The starting design was a 74-residue minibinder directed against an anti-sigma factor antagonist from Nocardia. All structures and binding outcomes described here came from computational prediction, not from measurement.

Target sequence: MSAIAVLQRQTDAANPDGVGPSPAHVRDQRRHYTVVRVEGELDAAVAAMFGKSLDQAVGSSTRAVVLDLRRTRFLSIRSARSLAAAKTAAAEAGVDLRLVCGRAEIERVLKITGTRPLFRFYATMQSALEG

Starting binder sequence: MSARRRLLSSRTEILRIERLPDGRARVHYRIRNVYEFIDAGGRPLPFQLITETLIEQIMTPAELRRFRRRVAAL

Here is the predicted structure of the unmutated complex.
């Protein structure tokens, strides 16, 4: 596998189910947030794997995942629906999935698919990280 | 599957080390992964996903030394 898989085992980040209550007073190894940046085209062919990638980021985060679409040139309807499903799954896990989008075309697809109302949009990465 | 995810690169960077009163350290680090997606025919799709995960972990001095060695070996 990759150096990441080895490092994750080394860091003992074996608290993937730590979204629920943990033992009181245990100082744990916590991920604060994950930034997921997409460059290029989120077409239908990648929609399922994109959704799985978001779910993995949510599962390994304890507070927030920030999805950065500022360099995304195209967003398919299927990928927008995968994003909507990921937002629902994140809420169930207690993780705030946030969205930064800088292109009108991408925002239009989010509106058409009914995905836009699920997200608060942030104008900058800094504001999204601050929440 | 119509597409597969492949790891292109992975980088770990130690951002900050805070000394705690009890001698342990709170280590702040970032893991950056770059992925590409490949169609069923093995062709790269015009799409990259980059993840950056910010992690805080409390380590003993021995754990920190091991971690630093492993990060340096990457």
């Amino acid at each position: 596998m990759s150096a990441i898989a080895v490092l994750q085992r080394q860091t003992d980040a074996a608290n993937p189910d730590g979204v629920g209550p943990s033992p009181a007073h245990v100082r744990d190894q916590r991920r604060h947030y994950t930034v997921v940046r997409v460059e290029g085209e989120l077409d239908a062919a990648v929609a399922a794997m994109f959704g799985k990638s978001l779910d993995q980021a949510v599962g390994s985060s304890t507070r927030a995942v920030v999805l950065d679409l500022r360099r995304t040139r195209f967003l398919s309807i299927r990928s927008a629906r995968s994003l909507a499903a990921a937002k629902t799954a994140a809420a169930e896990a207690g993780v705030d999935l946030r969205l930064v989008c800088g292109r009108a075309e991408i925002e239009r697809v989010l509106k058409i698919t009914g995905t836009r109302p699920l997200f608060r949009f942030y104008a900058t990465m800094q504001s999204a990280l601050e929440g | 599957m119509s597409a597969r995810r492949r790891l292109l690169s992975s980088r770990t960077e130690i951002l900050r080390i805070e000394r705690l009163p009890d001698g342990r350290a709170r280590v702040h680090y970032r893991i950056r992964n770059v992925y590409e997606f490949i169609d069923a025919g093995g062709r790269p799709l015009p799409f990259q996903l980059i993840t950056e995960t910010l992690i805080e972990q409390i380590m003993t001095p021995a754990e920190l030394r091991r971690f630093r060695r492993r990060v340096a070996a990457l």

The binder laid its third strand alongside a target strand. Backbone hydrogen bonds joined binder Gln48, Ile50, Glu52 and Leu54 to target Glu39, Arg37, Val35 and Tyr33, respectively. Beside this pairing, binder Leu49 rested against target Val36, and binder Phe47 sat among target Val38, Glu41, Leu42 and Val46. On a nearby target helix, binder Phe37 covered Val46 and Met49, while binder Arg5 lay against Met49 and hydrogen-bonded to Ser53 and Gln56. Each round modified the incumbent, the best design so far, and was judged against it.

## Round 1: E52M

E52M left predicted affinity about level. Methionine kept the backbone hydrogen bond to target Val35 and added nonpolar contact with it, but the binder shifted and its Phe37 lost target Val46. The starting design remained the incumbent.

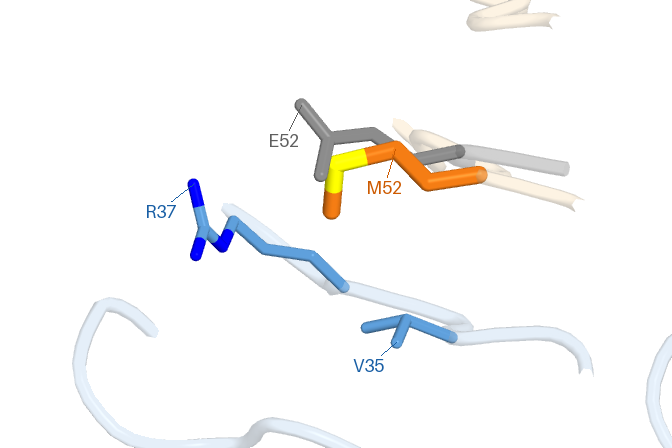
E52M near target Val35 and Arg37, with the old side chain in gray, the new one in orange and target residues in blue. The close-ups each come from a single predicted structure, whose polar contacts are dashed; the text follows the consensus of the predictions, so the two can differ.

## Round 2: E52Y

With E52Y, predicted affinity again hardly moved. Tyrosine also lay against target Val35 and preserved the backbone bond, while binder Arg5 and Phe37 lost some of their contact with the target helix. Strand pairing seemed to matter more here than side-chain identity.

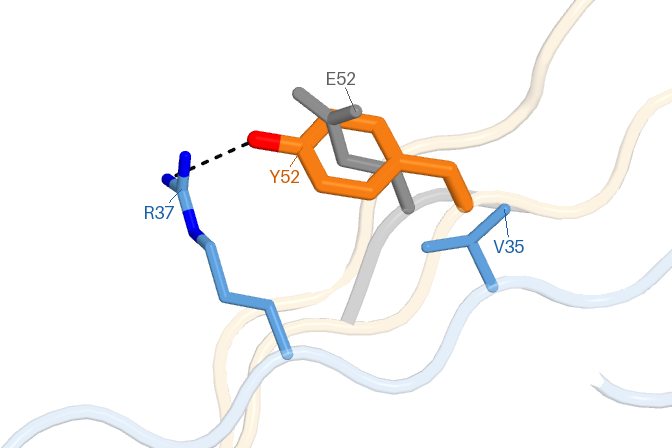
E52Y beside target Val35 and Arg37.

## Round 3: F37E

Predicted affinity fell with F37E. On the binder's second strand, a ring covering target Val46 and Met49 gave way to a carboxylate that hydrogen-bonded to target Ser53. That polar bond apparently could not make up for uncovering the hydrophobic patch.

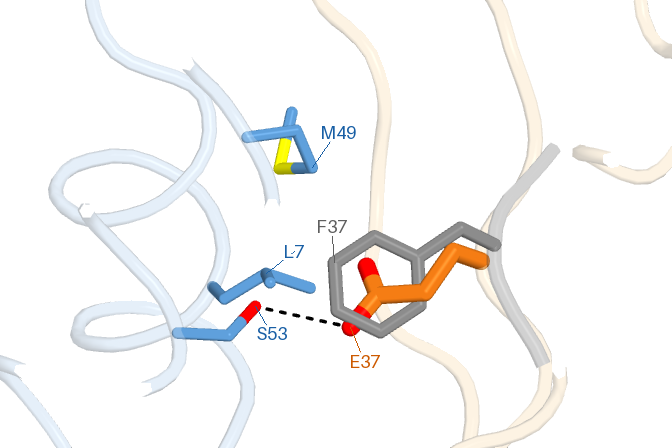
F37E near target Met49 and Ser53, with the old binder overlaid on the new pose.

## Round 4: I31V+N33Y

The pair I31V+N33Y made little difference to predicted affinity. Neither second-strand position had held a steady contact with the target. Binder Val31 still had none, and the new tyrosine only grazed target Asn15, Pro16 and Asp17.

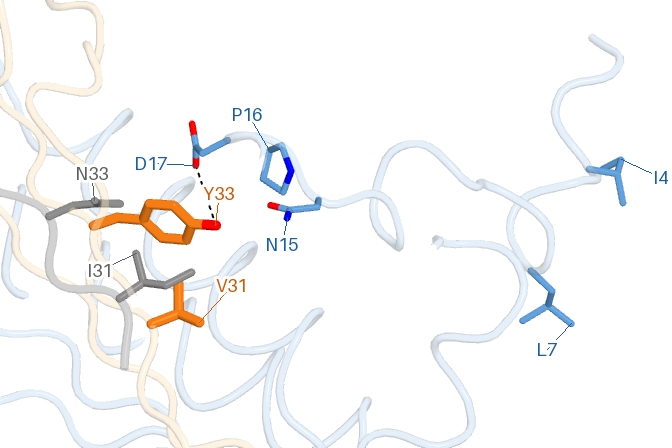
I31V+N33Y with target Asn15, Pro16 and Asp17.

## Round 5: F37L+P46R

F37L+P46R lowered predicted affinity. Leucine still reached target Val46 and Met49, but arginine, in the loop before the binder's third strand, lost the backbone hydrogen bond that proline had made to target Glu41. Either a smaller hydrophobic side chain or a looser loop could have been responsible.

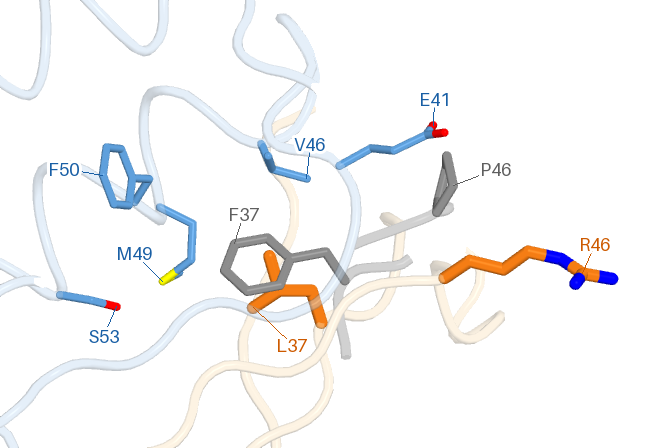
F37L+P46R with target Glu41, Val46 and Met49.

## Round 6: L49P

Predicted affinity dropped after L49P. Leucine had rested against target Val36, whereas proline only skimmed it, and binder Arg5 and Phe37 lost helix contacts as the chains rearranged. Removing a nonpolar anchor probably hurt, and proline's constrained backbone is also poorly suited to the middle of a strand.

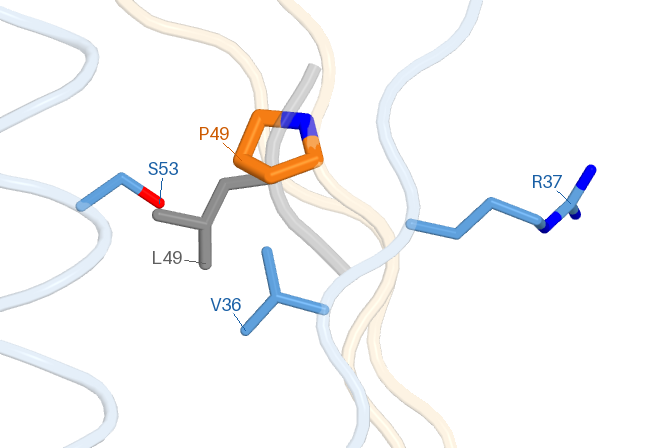
L49P near target Val36, Arg37 and Ser53, with the old binder overlaid on the new pose.

## Round 7: A3I

A3I produced no appreciable change in predicted affinity. Like alanine, isoleucine in this N-terminal loop only brushed target Ala45 and Met49, so its added hydrophobic surface went largely unused. The starting design was still the incumbent.

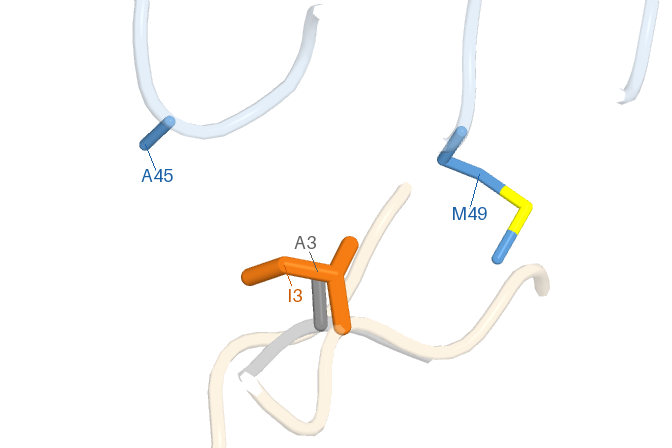
A3I near target Ala45 and Met49, with the old binder overlaid on the new pose.

## Round 8: F37W

With F37W, predicted affinity fell. Tryptophan retained contact with target Met49 but not Val46, and binder Arg5 came away from target Met49. Aromatic character alone was evidently insufficient, and the larger ring probably fitted this patch less well than phenylalanine.

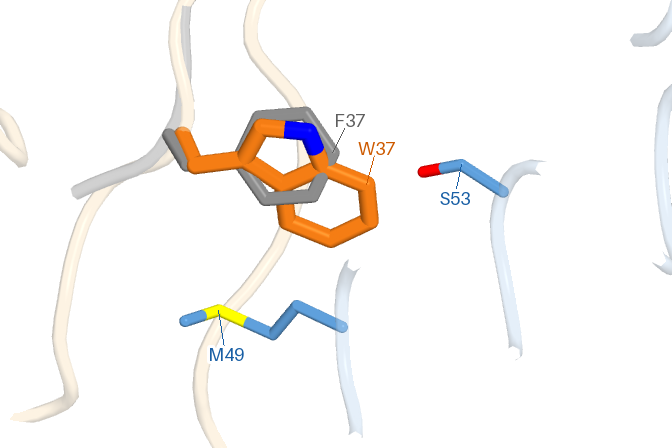
F37W near target Met49 and Ser53, with the old binder overlaid on the new pose.

## Round 9: F47V

Predicted affinity rose sharply with F47V, and this variant became the incumbent. At the start of the third strand, phenylalanine had contacted target Val38, Glu41, Leu42 and Val46, of which valine kept only Glu41. The binder resettled, bringing its Ala3 against target Val46 and its Leu54 against target His32.

The bulky ring may have held the chains in a less favorable arrangement despite its wider reach. A side chain that touches more of the target does not necessarily make a better interface.

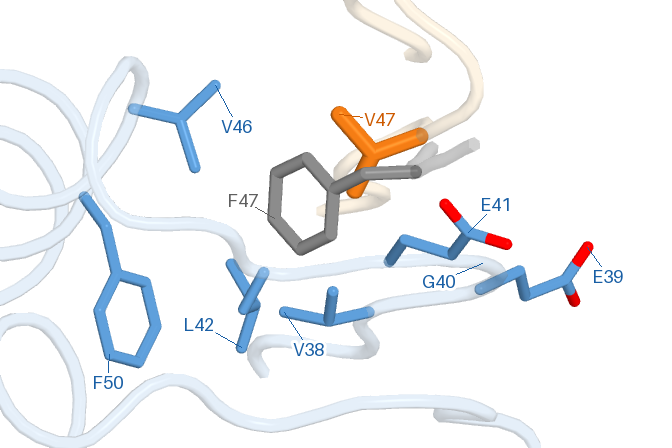
F47V among target Val38, Glu41, Leu42 and Val46.

## Round 10: V47A

V47A held predicted affinity near that of the new incumbent. Alanine gave up valine's close contact with target Glu41, while binder Leu49 gained contact with target Val38. This tolerance suggested that the earlier rise owed more to removing phenylalanine than to any contact of valine's own. Binder Val47 was retained.

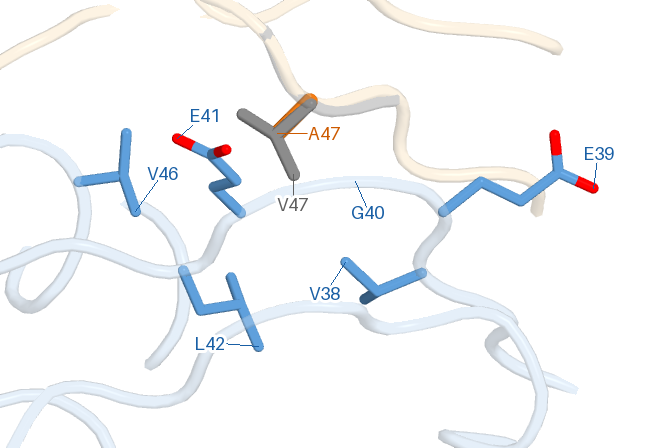
V47A with target Val38, Glu39, Gly40 and Glu41.

## Round 11: P46K+Q48Y

Predicted affinity was essentially unchanged by P46K+Q48Y. Lysine lost the loop's backbone hydrogen bond to target Glu41 and formed no steady salt bridge with the nearby glutamates. Tyrosine preserved glutamine's backbone bond to target Glu39, so the pairing apparently tolerated some loosening at its end.

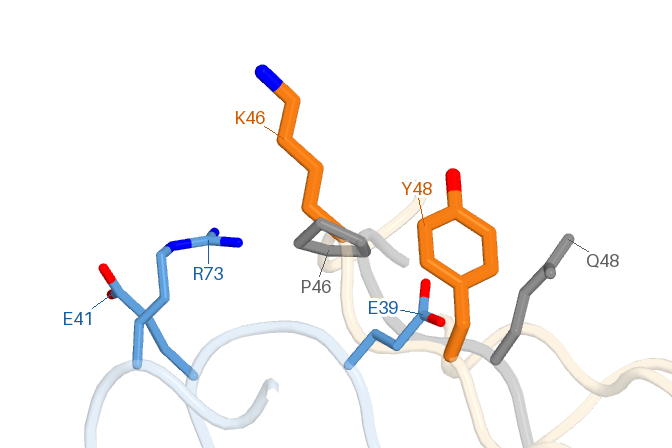
P46K+Q48Y with target Glu39, Glu41 and Arg73.

## Round 12: M59Q

M59Q had little effect on predicted affinity. Neither methionine nor glutamine engaged the target steadily from this far end of the third strand. Binder Gln57 lost its hydrogen bond to target Gln29 without evident cost.

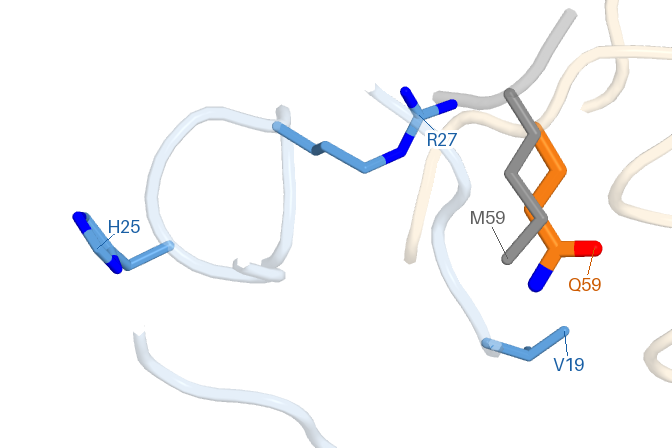
M59Q with target Val19, His25 and Arg27.

## Round 13: Q57R

After Q57R, predicted affinity stayed about the same. Arginine still lay against target Gln29 but lacked glutamine's hydrogen bond to it. As in the preceding round, that bond from the third strand appeared dispensable.

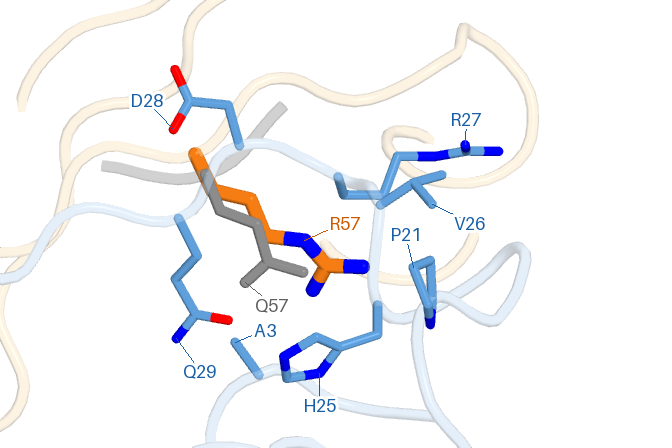
Q57R near target Arg27, Asp28 and Gln29.

## Round 14: Q48Y+F67Y

Combining substitutions as Q48Y+F67Y left predicted affinity level. Binder position 48 again kept its bond to target Glu39, which relied only on backbone atoms. In the binder's helix, Tyr67 settled against target Pro21, which phenylalanine had merely grazed, but the closer contact brought no net benefit.

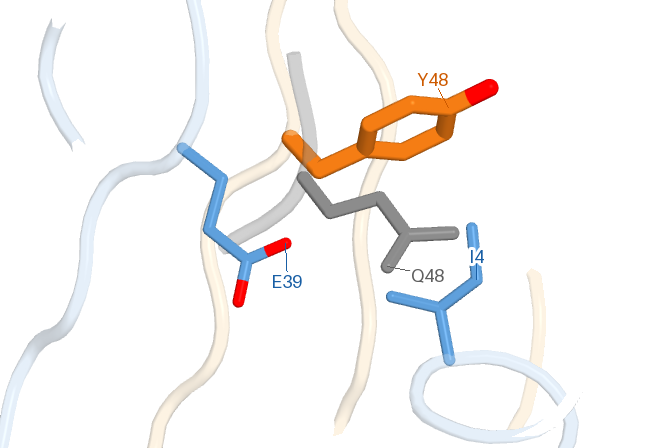
Q48Y with target Ile4 and Glu39.

## Round 15: A3M

Predicted affinity held steady with A3M. The incumbent's alanine already touched target Val46, and methionine extended that contact to target Ala45. As with isoleucine earlier, a larger hydrophobic residue in this loop offered no clear advantage.

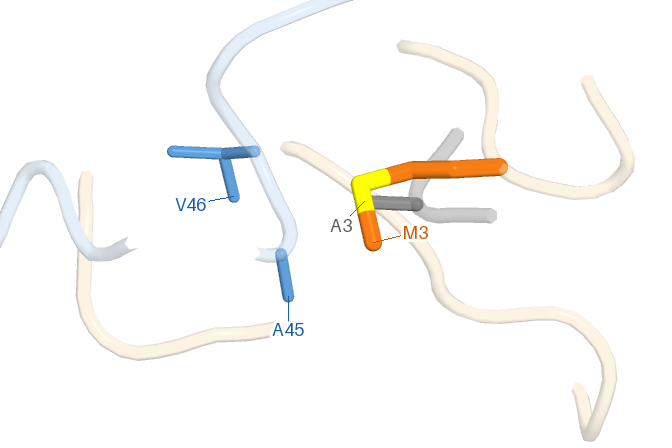
A3M beside target Ala45 and Val46.

## Round 16: I31T

I31T scarcely altered predicted affinity. Isoleucine had only brushed target Asn15, and the smaller, polar threonine made no lasting contact. A salt bridge between binder Glu52 and target Arg37 also disappeared, consistent with the earlier tolerance for replacing that glutamate.

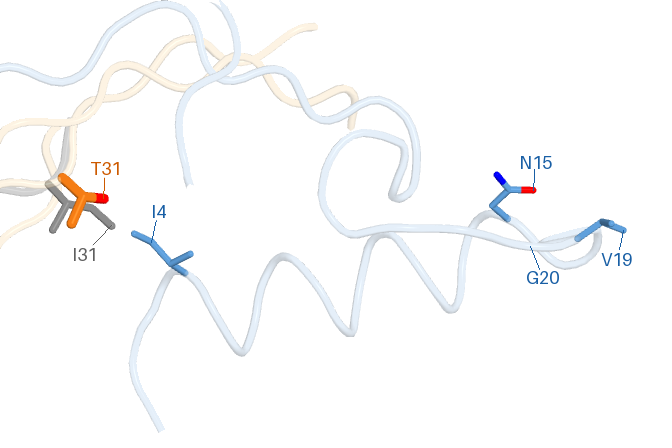
I31T with target Asn15, Val19 and Gly20.

## Round 17: R5Y+E63S

R5Y+E63S brought a fall in predicted affinity. On the first strand, tyrosine lay against target Met49 and Ser53 but lost arginine's hydrogen bonds to target Ser53 and Gln56. Position 63, in the binder's helix, had no steady target contact before or after. Loss of the arginine was therefore the likelier cause, although it was not tested alone.

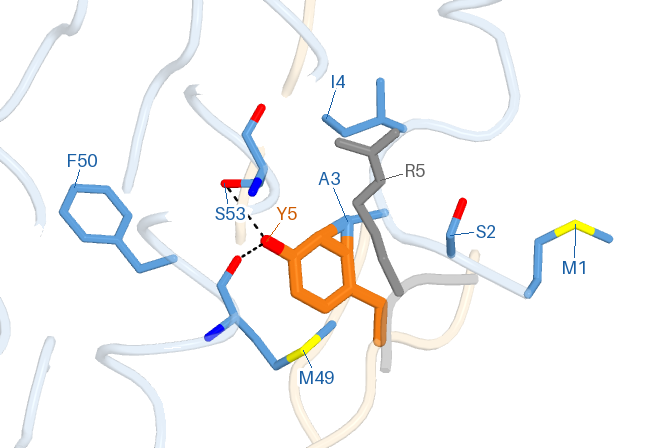
R5Y near target Met49, Phe50 and Ser53.

## Round 18: L49A+E63H

Predicted affinity fell steeply with L49A+E63H. Alanine lost leucine's contact with target Val36, which binder Thr51 now touched instead, while binder His63 only grazed target His25. Together with L49P, this pointed to a need for a substantial hydrophobic side chain at binder position 49, though a contribution from E63H could not be excluded.

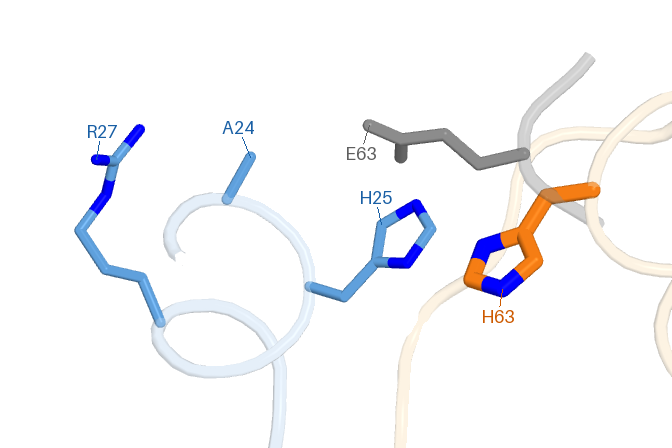
E63H near target Ala24, His25 and Arg27.

## Round 19: T53P+R70A

With T53P+R70A, predicted affinity rose, and both substitutions joined F47V in the incumbent. In the third strand, threonine had contacted target Arg31 and hydrogen-bonded to target Thr34, whereas proline only skimmed them. In the binder's helix, alanine similarly gave up most of arginine's contact with target Pro21.

The gains lay elsewhere. The binder lost its contacts with target His32 but engaged an earlier stretch of the same loop: binder Gln57 bonded to the backbone of target Arg27, binder Ile58 paired with the backbone of target Asp28, and binder Phe67 met target Pro23. This rearrangement plausibly explained the rise, but neither substitution could be credited separately.

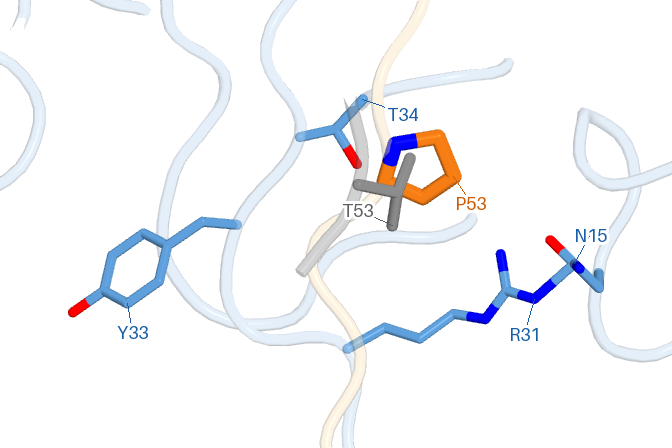
T53P near target Arg31, Tyr33 and Thr34.

## The final design and the target's preferences

The best design overall carried F47V+T53P+R70A. Its predicted affinity was far above that of the start, and its interface was modelled with confidence.

Final binder sequence: MSARRRLLSSRTEILRIERLPDGRARVHYRIRNVYEFIDAGGRPLPVQLITEPLIEQIMTPAELRRFRRAVAAL

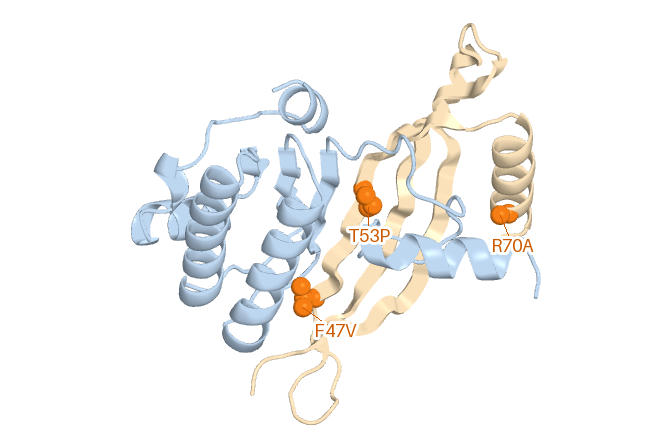
The whole final complex, with the target in pale blue, the binder in pale orange and the side chains that differ from the start as orange spheres.

The predictions favored a binder that paired with the target's Tyr33–Glu39 strand through the backbone of binder positions 48, 50, 52 and 54, and continued along the target loop to Asp28. Three binder side chains appeared to support this pairing: a hydrophobic Leu49 against target Val36, a suitably sized Phe37 over target Val46 and Met49, and, less certainly, an Arg5 able to hydrogen-bond to target Ser53 and Gln56. At binder position 47, a small residue, valine or alanine, was much preferred to phenylalanine.

The predictions disfavored glutamate or tryptophan at binder position 37, proline at 49, and probably alanine there too. Proline was not excluded everywhere, since it was accommodated at binder position 53 alongside R70A. Changes at binder positions 3, 31, 33, 48, 52, 57, 59 and 67 made little difference, even when they added contact. The favored designs kept the central anchors and shed bulk where that seemed to let the whole binder sit better.